# Reading the interface of a minibinder and a phosphotyrosine phosphatase

Our target is low molecular weight phosphotyrosine protein phosphatase: MAQGSGKSVLFVCLGNICRSPIAEAVFRKLVTDAGTSKEWSIDSAATSDWNVGSSPDSRALKCLKSHGIETAHRAQQITRDDFLSYDYILCMDESNLRDLKRKGSQVQNSKAKIELLGSYDPQKKLIIEDPYYGRDEDFETVYQQCIRCCKSFLERT

Our starting design is a minibinder of 74 residues: QKVSPLSKKEFEQIYKNFTKDFEYFKKNGSPHLEQFKSMLRKYIKKDEKRLKQNPDDERTKILLKLVKGYLKAL

A model of the two together, with the target as the first chain:
């Protein structure tokens, strides 16, 4: 890359249809608004293959749209190459973290820092809960957590 | 603490999601069954808390009964 080859982040949850697409879309908007989108490679993925190829959950899309954000993301499963390609792999809950650390430990020369996205939350809400069986307000809670965490993450990097 | 009652649209979506996955796990057995049961327990607790704050939320009562029944059947 001619300039701004700098940083890369992959947001991860179990299914890549509810939480991590929201986090990805939020972060992309933040870096775009800051004028630094060329400095970042941004994507999201799932630990499972359950939803590969699917659009985000319609409730996640509705939540994002109510905040002026759209996405064309399609669910994908994390690959071994992702642990070599991304500086940061930021996940949503302890089950994600445990699975990712196990997968990452199987990759020689993995460079990725595997962390909870919630560890960046100034309100110390460490876990971003899966809203799949929840109500519309649970998607808004996820969105607000992602906003706080992504802003803090961007400030620290 | 004031909680909104469960809307019809939300109820139908949540009911569909729980039922689809219950049928899947009951039929197929999956390495993720224990994660699903843990999620059922979590939502039982959330709905019980909501009903303490809004005891007249009939849709939440129906959903709580459904999820408890699914957990018992697994």
């Amino acid at each position: 890359m001619a300039q701004g080859s700098g940083k890369s982040v992959l947001f991860v949850c179990l299914g890549n249809i509810c939480r991590s697409p929201i986090a990805e879309a939020v972060f992309r908007k933040l870096v775009t608004d800051a004028g630094t989108s060329k400095e970042w490679s941004i994507d999201s993925a799932a630990t499972s293959d359950w939803n590969v190829g699917s659009s985000p959950d319609s409730r996640a899309l509705k939540c994002l749209k109510s905040h002026g954000i759209e996405t064309a993301h399609r669910a994908q499963q994390i690959t071994r190459d992702d642990f070599l390609s991304y500086d940061y792999i930021l996940c949503m809950d302890e089950s994600n973290l445990r699975d990712l650390k196990r997968k990452g430990s199987q990759v020689q020369n993995s460079k990725a820092k595997i962390e909870l996205l919630g560890s960046y939350d100034p309100q110390k809400k460490l876990i971003i809960e899966d809203p799949y069986y929840g109500r519309d307000e649970d998607f808004e809670t996820v969105y607000q957590q992602c906003i706080r965490c992504c802003k803090s993450f961007l400030e620290r990097t | 603490q004031k909680v909104s009652p469960l809307s019809k649209k939300e109820f139908e979506q949540i009911y569909k999601n729980f039922t689809k996955d219950f049928e899947y796990f009951k039929k197929n057995g999956s390495p993720h069954l224990e994660q699903f049961k843990s999620m059922l327990r979590k939502y039982i607790k959330k709905d019980e808390k909501r009903l303490k704050q809004n005891p007249d939320d009939e849709r939440t009562k129906i959903l709580l009964k459904l999820v408890k029944g699914y957990l018992k059947a697994l």

The site consists mostly of target loops. One runs from Glu129 through Tyr132, Tyr133 and Gly134 to Arg135, with Asp136 just beyond it, and another presents Trp50. The binder lays its first two helices against this mixture of aromatic rings and charges, while its N-terminal loop reaches the target's Arg135.

Every structure and binding outcome here comes from computation, with no experiment behind it. Substitutions are always in the binder, and each variant is compared with its parent, the best design so far.

## Lysine in place of Ser4, asparagine in place of Asp47

Does this pair cost us anything in binding to the target? No, it gains predicted binding and becomes the parent.

Ser4 only grazes the target's Arg135, whereas Lys4 hydrogen-bonds to it through the backbone, so any benefit may lie in how the loop sits. Position 47, in helix 2, has no lasting contact before or after. Elsewhere, binder Met39 gains the target's Trp50 while some other contacts lapse. We cannot credit either substitution alone.

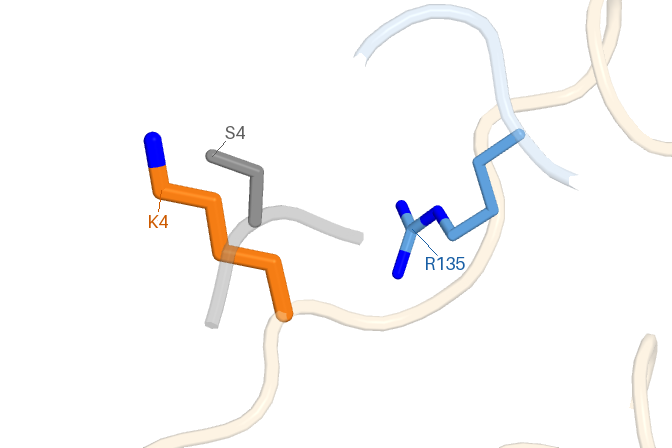
Lysine (orange) in place of Ser4 (gray), with the target's Arg135 (blue). Here and below, any dashes link polar atoms that lie close in one sampled model; the text follows the consensus of the predictions, so the two can differ.

## Tyrosine in place of Leu6

Would you expect tyrosine here to make a better or a worse binder? A worse one, by prediction, so we keep the parent.

Both side chains rest against the target's Arg135, and the contacts leave the loss unexplained. Perhaps the larger, stiffer ring fits this loop position less comfortably.

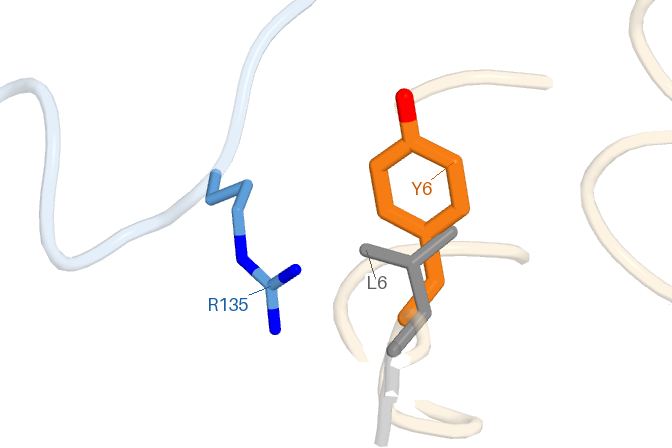
Tyrosine in place of Leu6, beside the target's Arg135.

## Glycine in place of Glu10, leucine in place of Phe25

Does this variant bind less or more avidly than the parent? Less avidly, as modelled, and we set it aside.

Glu10, in helix 1, forms a salt bridge with the target's Arg135 and a hydrogen bond to the backbone of its Asp136. Glycine offers neither and tends to destabilize helices. Leu25 still meets the target's Trp50, so position 10 is the likelier cause, though it is not tested alone.

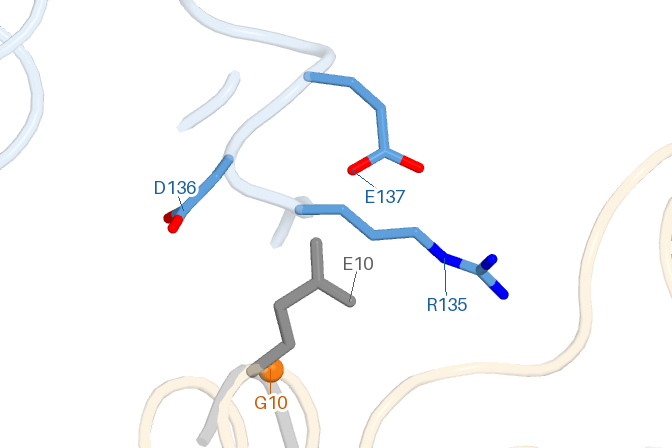
Glycine in place of Glu10, with the target's Arg135, Asp136 and Glu137.

## Aspartate in place of His32, methionine in place of Leu40

Do these helix 2 substitutions cost us any binding? No, computed binding improves, and we carry both forward.

His32 lies against the target's Ser48 and Trp50 and hydrogen-bonds to its Asp49. Asp32 gives that up and brings a like charge near Asp49, which hardly explains a gain. Position 40 makes no steady contact either way. A new hydrogen bond from binder Gln35 to target Ser95 suggests that the helix may settle differently.

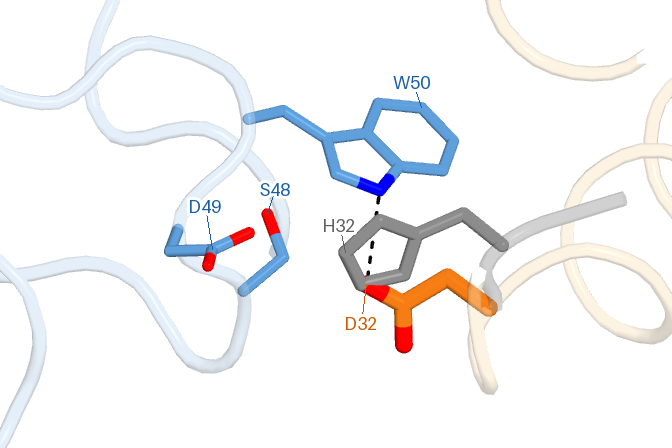
Aspartate in place of His32, with the target's Ser48, Asp49 and Trp50.

## Phenylalanine in place of Glu10, tyrosine in place of Phe18

Could you judge whether these rings give us a better or a worse binder? The prediction is a far worse binder, so the parent stays.

Phe10 touches the target's Arg59, Arg135 and Asp136 but cannot reproduce glutamate's salt bridge or hydrogen bond. Tyr18 remains against target Tyr133, while binder Lys42 loses its salt bridge to target Glu129. Nonpolar bulk probably suits position 10 poorly, though the new hydroxyl at 18 may share the blame.

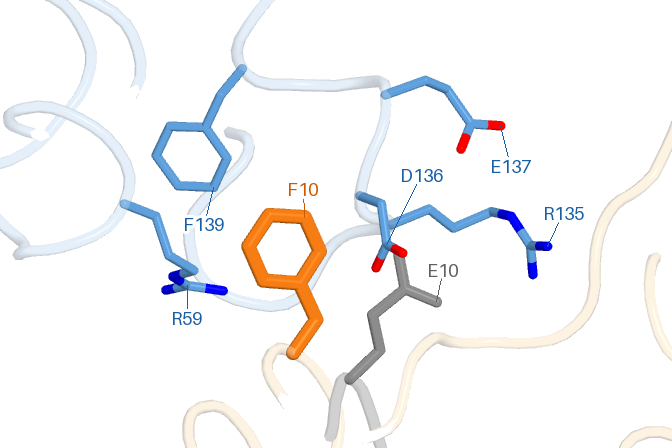
Phenylalanine in place of Glu10, among target residues including Arg59, Arg135 and Asp136.

## Alanine in place of Leu6, serine in place of Asn17

Can you tell whether this variant binds less or more avidly? Less avidly, the prediction says, and neither substitution is kept.

Ala6 scarcely reaches the target's Arg135. In helix 1, Ser17 still lies against the target's Tyr132 and Tyr133 but lacks asparagine's hydrogen bonds to Tyr132, including the one to its backbone. Either replacement may simply be too short.

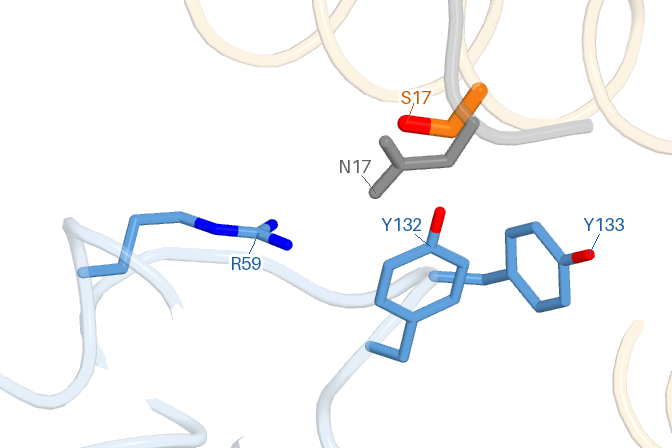
Serine in place of Asn17, with the target's Arg59, Tyr132 and Tyr133.

## Isoleucine in place of Phe18, leucine in place of Phe36

Does exchanging these rings cost us anything? Yes, predicted binding is lost, and the parent stands.

Ile18 keeps contact with the target's Tyr133. Phe36, in helix 2, brushes the target's Trp50 and Tyr133, while Leu36 brushes only the tyrosine. Smaller aliphatic side chains may fill the space around these rings less well, but this pair cannot tell us which position matters.

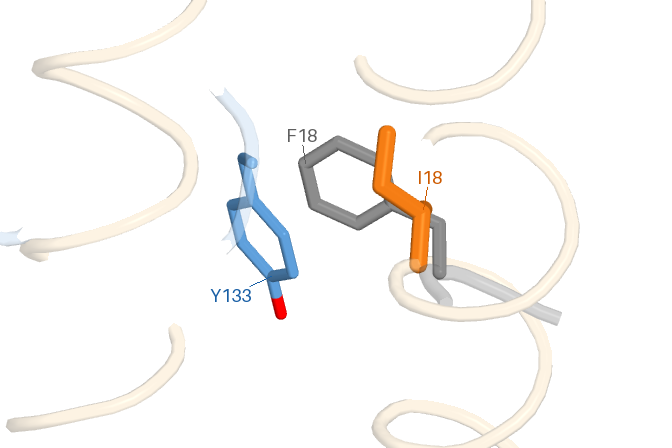
Isoleucine in place of Phe18, beside the target's Tyr133.

## Lysine in place of Leu6, aspartate in place of Glu10

Is this a better or a worse binder? A worse one in the computation, so we stay with the parent.

Leucine's packing against the target's Arg135 gives way to a lysine whose positive charge could repel it. Asp10 retains the hydrogen bond to the backbone of target Asp136 but loses the salt bridge to Arg135. From this variant alone, either could be responsible.

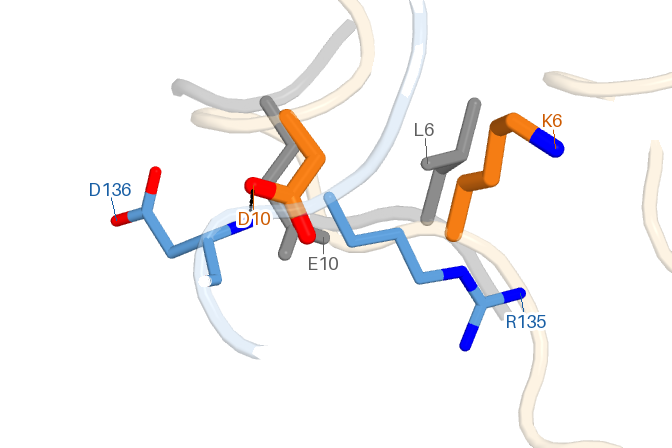
Lysine in place of Leu6 and aspartate in place of Glu10, with the target's Arg135 and Asp136.

## Methionine in place of Asp32, asparagine in place of Asp56

Would you say this variant binds less or more avidly than the parent? About equally avidly, as predicted, and it is not adopted.

Met32 removes the like charge near the target's Asp49 and settles against its Leu14, Ser48 and Trp50. Loop position 56 has no regular partner in either form. The extra packing looks attractive, yet brings no evident advantage.

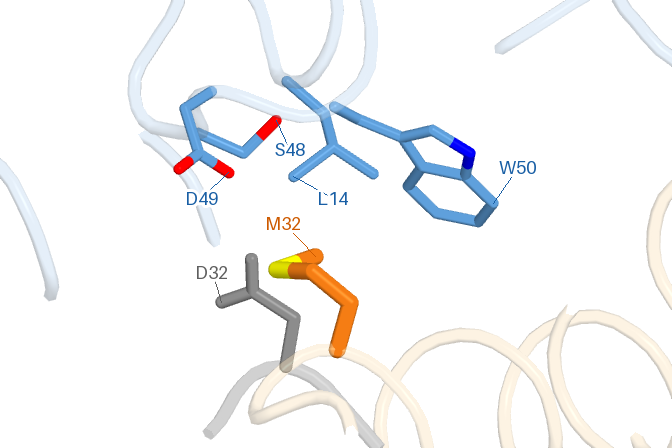
Methionine in place of Asp32, with the target's Leu14, Ser48, Asp49 and Trp50.

## Asparagine in place of Asp32

Does the neutral amide cost us anything? No, modelled binding holds about level, and the parent remains.

Asn32 sheds the charge beside the target's Asp49 and touches its Trp50. With aspartate, methionine and asparagine faring alike, we can infer that position 32 is fairly tolerant.

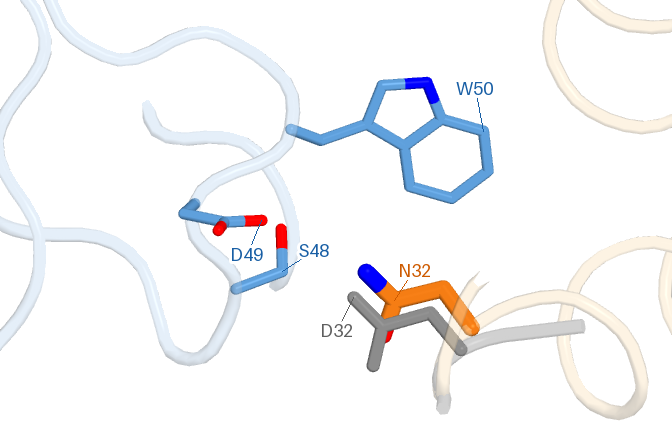
Asparagine in place of Asp32, with the target's Ser48, Asp49 and Trp50.

## Leucine in place of Phe36

Does this leucine, on its own, make a better or a worse binder? A worse binder is predicted, so Phe36 stays.

Again the light touch on the target's Trp50 disappears, leaving only its Tyr133. That modest contact may understate the ring's role in supporting its neighbours. Leu36 could also account for the earlier loss alongside Ile18, whose own effect remains unknown.

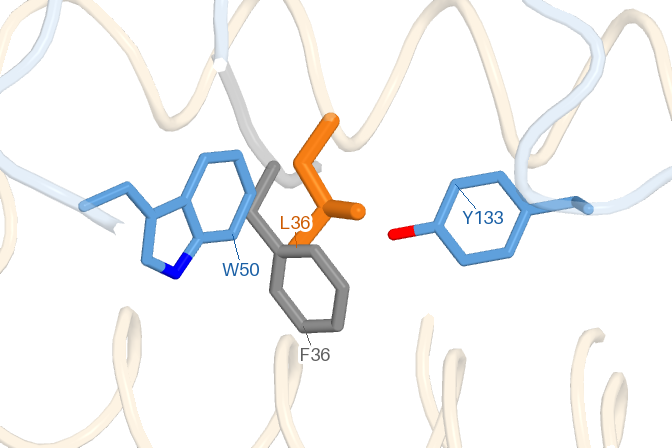
Leucine in place of Phe36, with the target's Trp50 and Tyr133.

## Glutamate in place of Leu6, glycine in place of Glu10

With the acid moved to position 6, is the target bound less or more avidly? Less avidly, by computation, and we keep the parent.

Glu6 makes a salt bridge with the target's Arg135, but leucine's packing is gone, and Gly10 holds on to nothing. A relocated salt bridge apparently cannot make up for all that the original two residues provide.

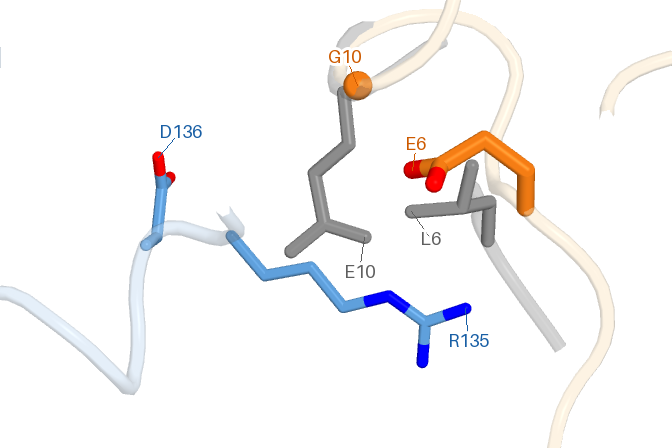
Glutamate in place of Leu6 and glycine in place of Glu10, with the target's Arg135 and Asp136.

## Alanine in place of Ile14, arginine in place of Met39

Does this pair cost us any binding? Yes, a great deal of predicted binding, and it is dropped.

Ile14, in helix 1, covers the target's Tyr133 and Gly134, while alanine hardly reaches Tyr133. In helix 2, Arg39 gains a salt bridge to target Asp130 but loses methionine's contact with target Trp50. Opening a gap and introducing a charge may both disrupt this hydrophobic patch, in shares we cannot separate.

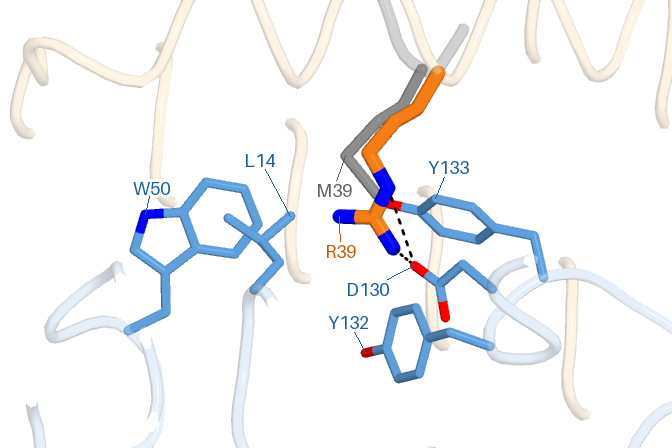
Arginine in place of Met39, with the target's Leu14, Trp50, Asp130, Tyr132 and Tyr133.

## Glutamine in place of Val3, tyrosine in place of Pro5

Would you call this a better or a worse binder? Neither; the prediction is comparable, and the parent continues.

Both loop positions go from grazing the target's Arg135 to hydrogen-bonding with it through their backbones, while binder Lys4 loses its own such bond. The loop seems to trade one hold for another of similar worth.

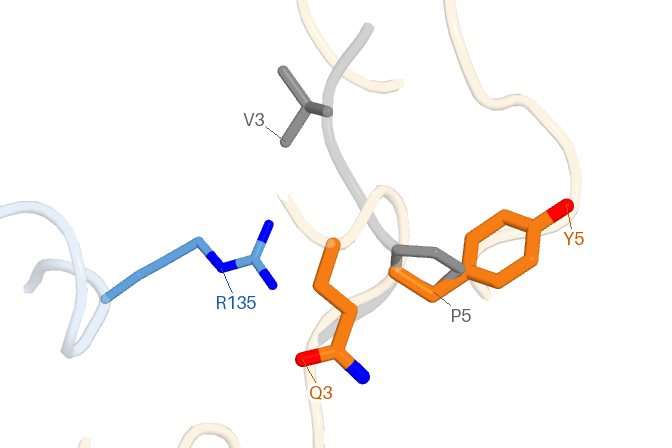
Glutamine in place of Val3 and tyrosine in place of Pro5 near the target's Arg135, with the old binder laid onto the new pose.

## Tyrosine in place of Phe36

With one added hydroxyl, does the variant bind less or more avidly? Less avidly, as modelled, so we retain phenylalanine.

Tyr36 skims the target's Trp50 and Tyr133 just as Phe36 does, so its own contacts offer no explanation. Since leucine also falls short, this position may want a ring without a polar tip.

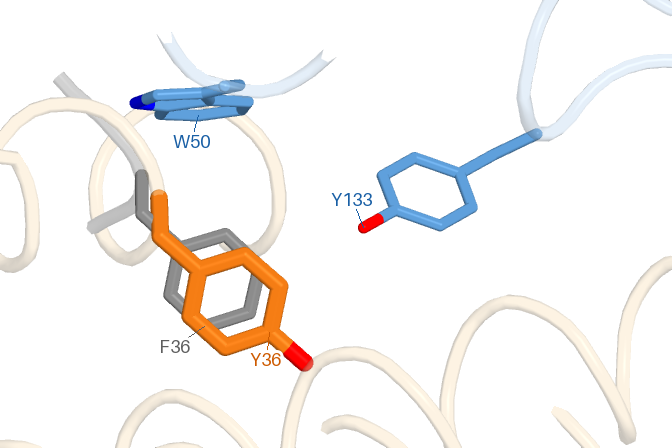
Tyrosine in place of Phe36, with the target's Trp50 and Tyr133.

## Alanine in place of Val3, glutamate in place of Gln35

Do these substitutions cost us anything? No, expected binding is about the same, and the parent is unchanged.

Ala3 gives up only a faint contact with the target's Arg135. Glu35, in helix 2, preserves both the packing against target Leu14 and the hydrogen bond to target Ser95, plausibly because it resembles glutamine in shape and also accepts hydrogen bonds.

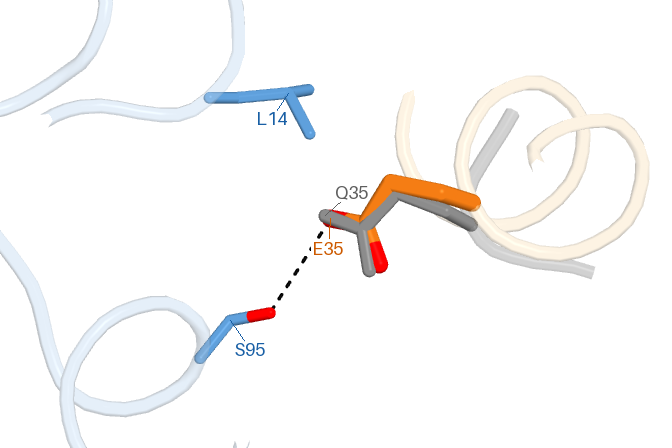
Glutamate in place of Gln35, with the target's Leu14 and Ser95.

## Methionine in place of Lys20, tyrosine in place of Phe36

Does this combination give us a better or a worse binder? A worse one, by prediction, and we leave it behind.

Lys20, in helix 1, hydrogen-bonds to the target's Tyr132, which methionine merely brushes. Tyr36 now skims only target Tyr133. Because Tyr36 is unfavorable by itself, we cannot conclude that the lysine's bond matters.

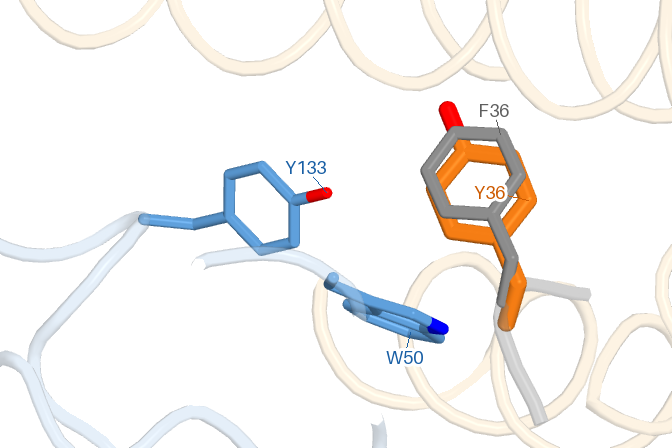
Tyrosine in place of Phe36, beside the target's Trp50 and Tyr133.

## Aspartate in place of Glu10

With only this acid shortened, does the variant bind less or more avidly? More avidly, the computation says, and it becomes the parent.

Asp10 loses the salt bridge to the target's Arg135 but still lies against it and hydrogen-bonds to the backbone of target Asp136. No new contact explains the gain; perhaps a shorter side chain gives up less freedom to make that bond. The earlier loss with Lys6 and Asp10 together now points to the lysine.

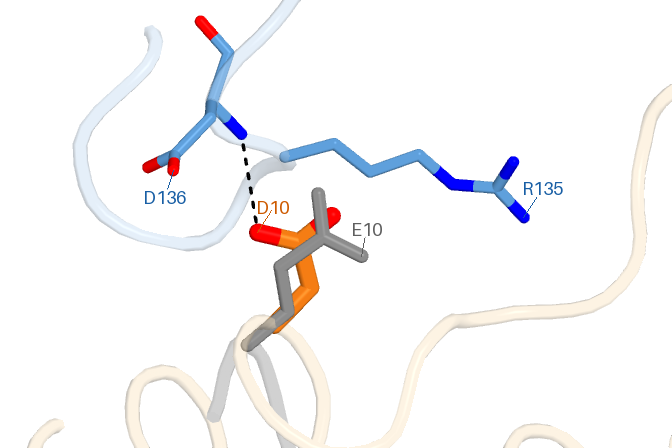
Aspartate in place of Glu10, with the target's Arg135 and Asp136.

## What this target wants from a binder

That variant is the best overall, with predicted binding far better than at the start. It carries Lys4, Asp10, Asp32, Met40 and Asn47, of which only Asp10 shows its benefit in isolation.

Its sequence is: QKVKPLSKKDFEQIYKNFTKDFEYFKKNGSPDLEQFKSMMRKYIKKNEKRLKQNPDDERTKILLKLVKGYLKAL

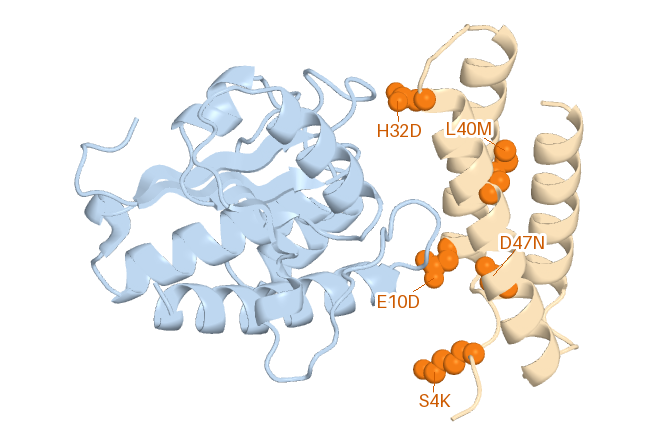
The final complex, with the target pale blue, the binder pale orange and side chains that differ from the start as orange spheres.

In this confidently modelled interface, binder Ile14, Phe18, Phe25, Phe36, Met39 and Tyr43 gather around the target's Tyr133 and Trp50. The predictions favor keeping this cluster bulky and hydrophobic. Phenylalanine beats both leucine and tyrosine at 36, and alanine at 14 together with arginine at 39 is especially costly.

Around the target's Arg135 and Asp136, they favor leucine at binder position 6 over tyrosine and, by inference, lysine. Position 10 does best with a short acid that bonds to the target's backbone, even without a salt bridge. Variants with glycine or phenylalanine there fare worse, as does the one lacking Asn17 and its bonds to target Tyr132, though each carries a second substitution.

Binder positions 3, 5, 32 and 35 appear more forgiving. The predictions favor exploring there while preserving the hydrophobic cluster, the leucine at 6 and the hydrogen bonds to the target's backbone.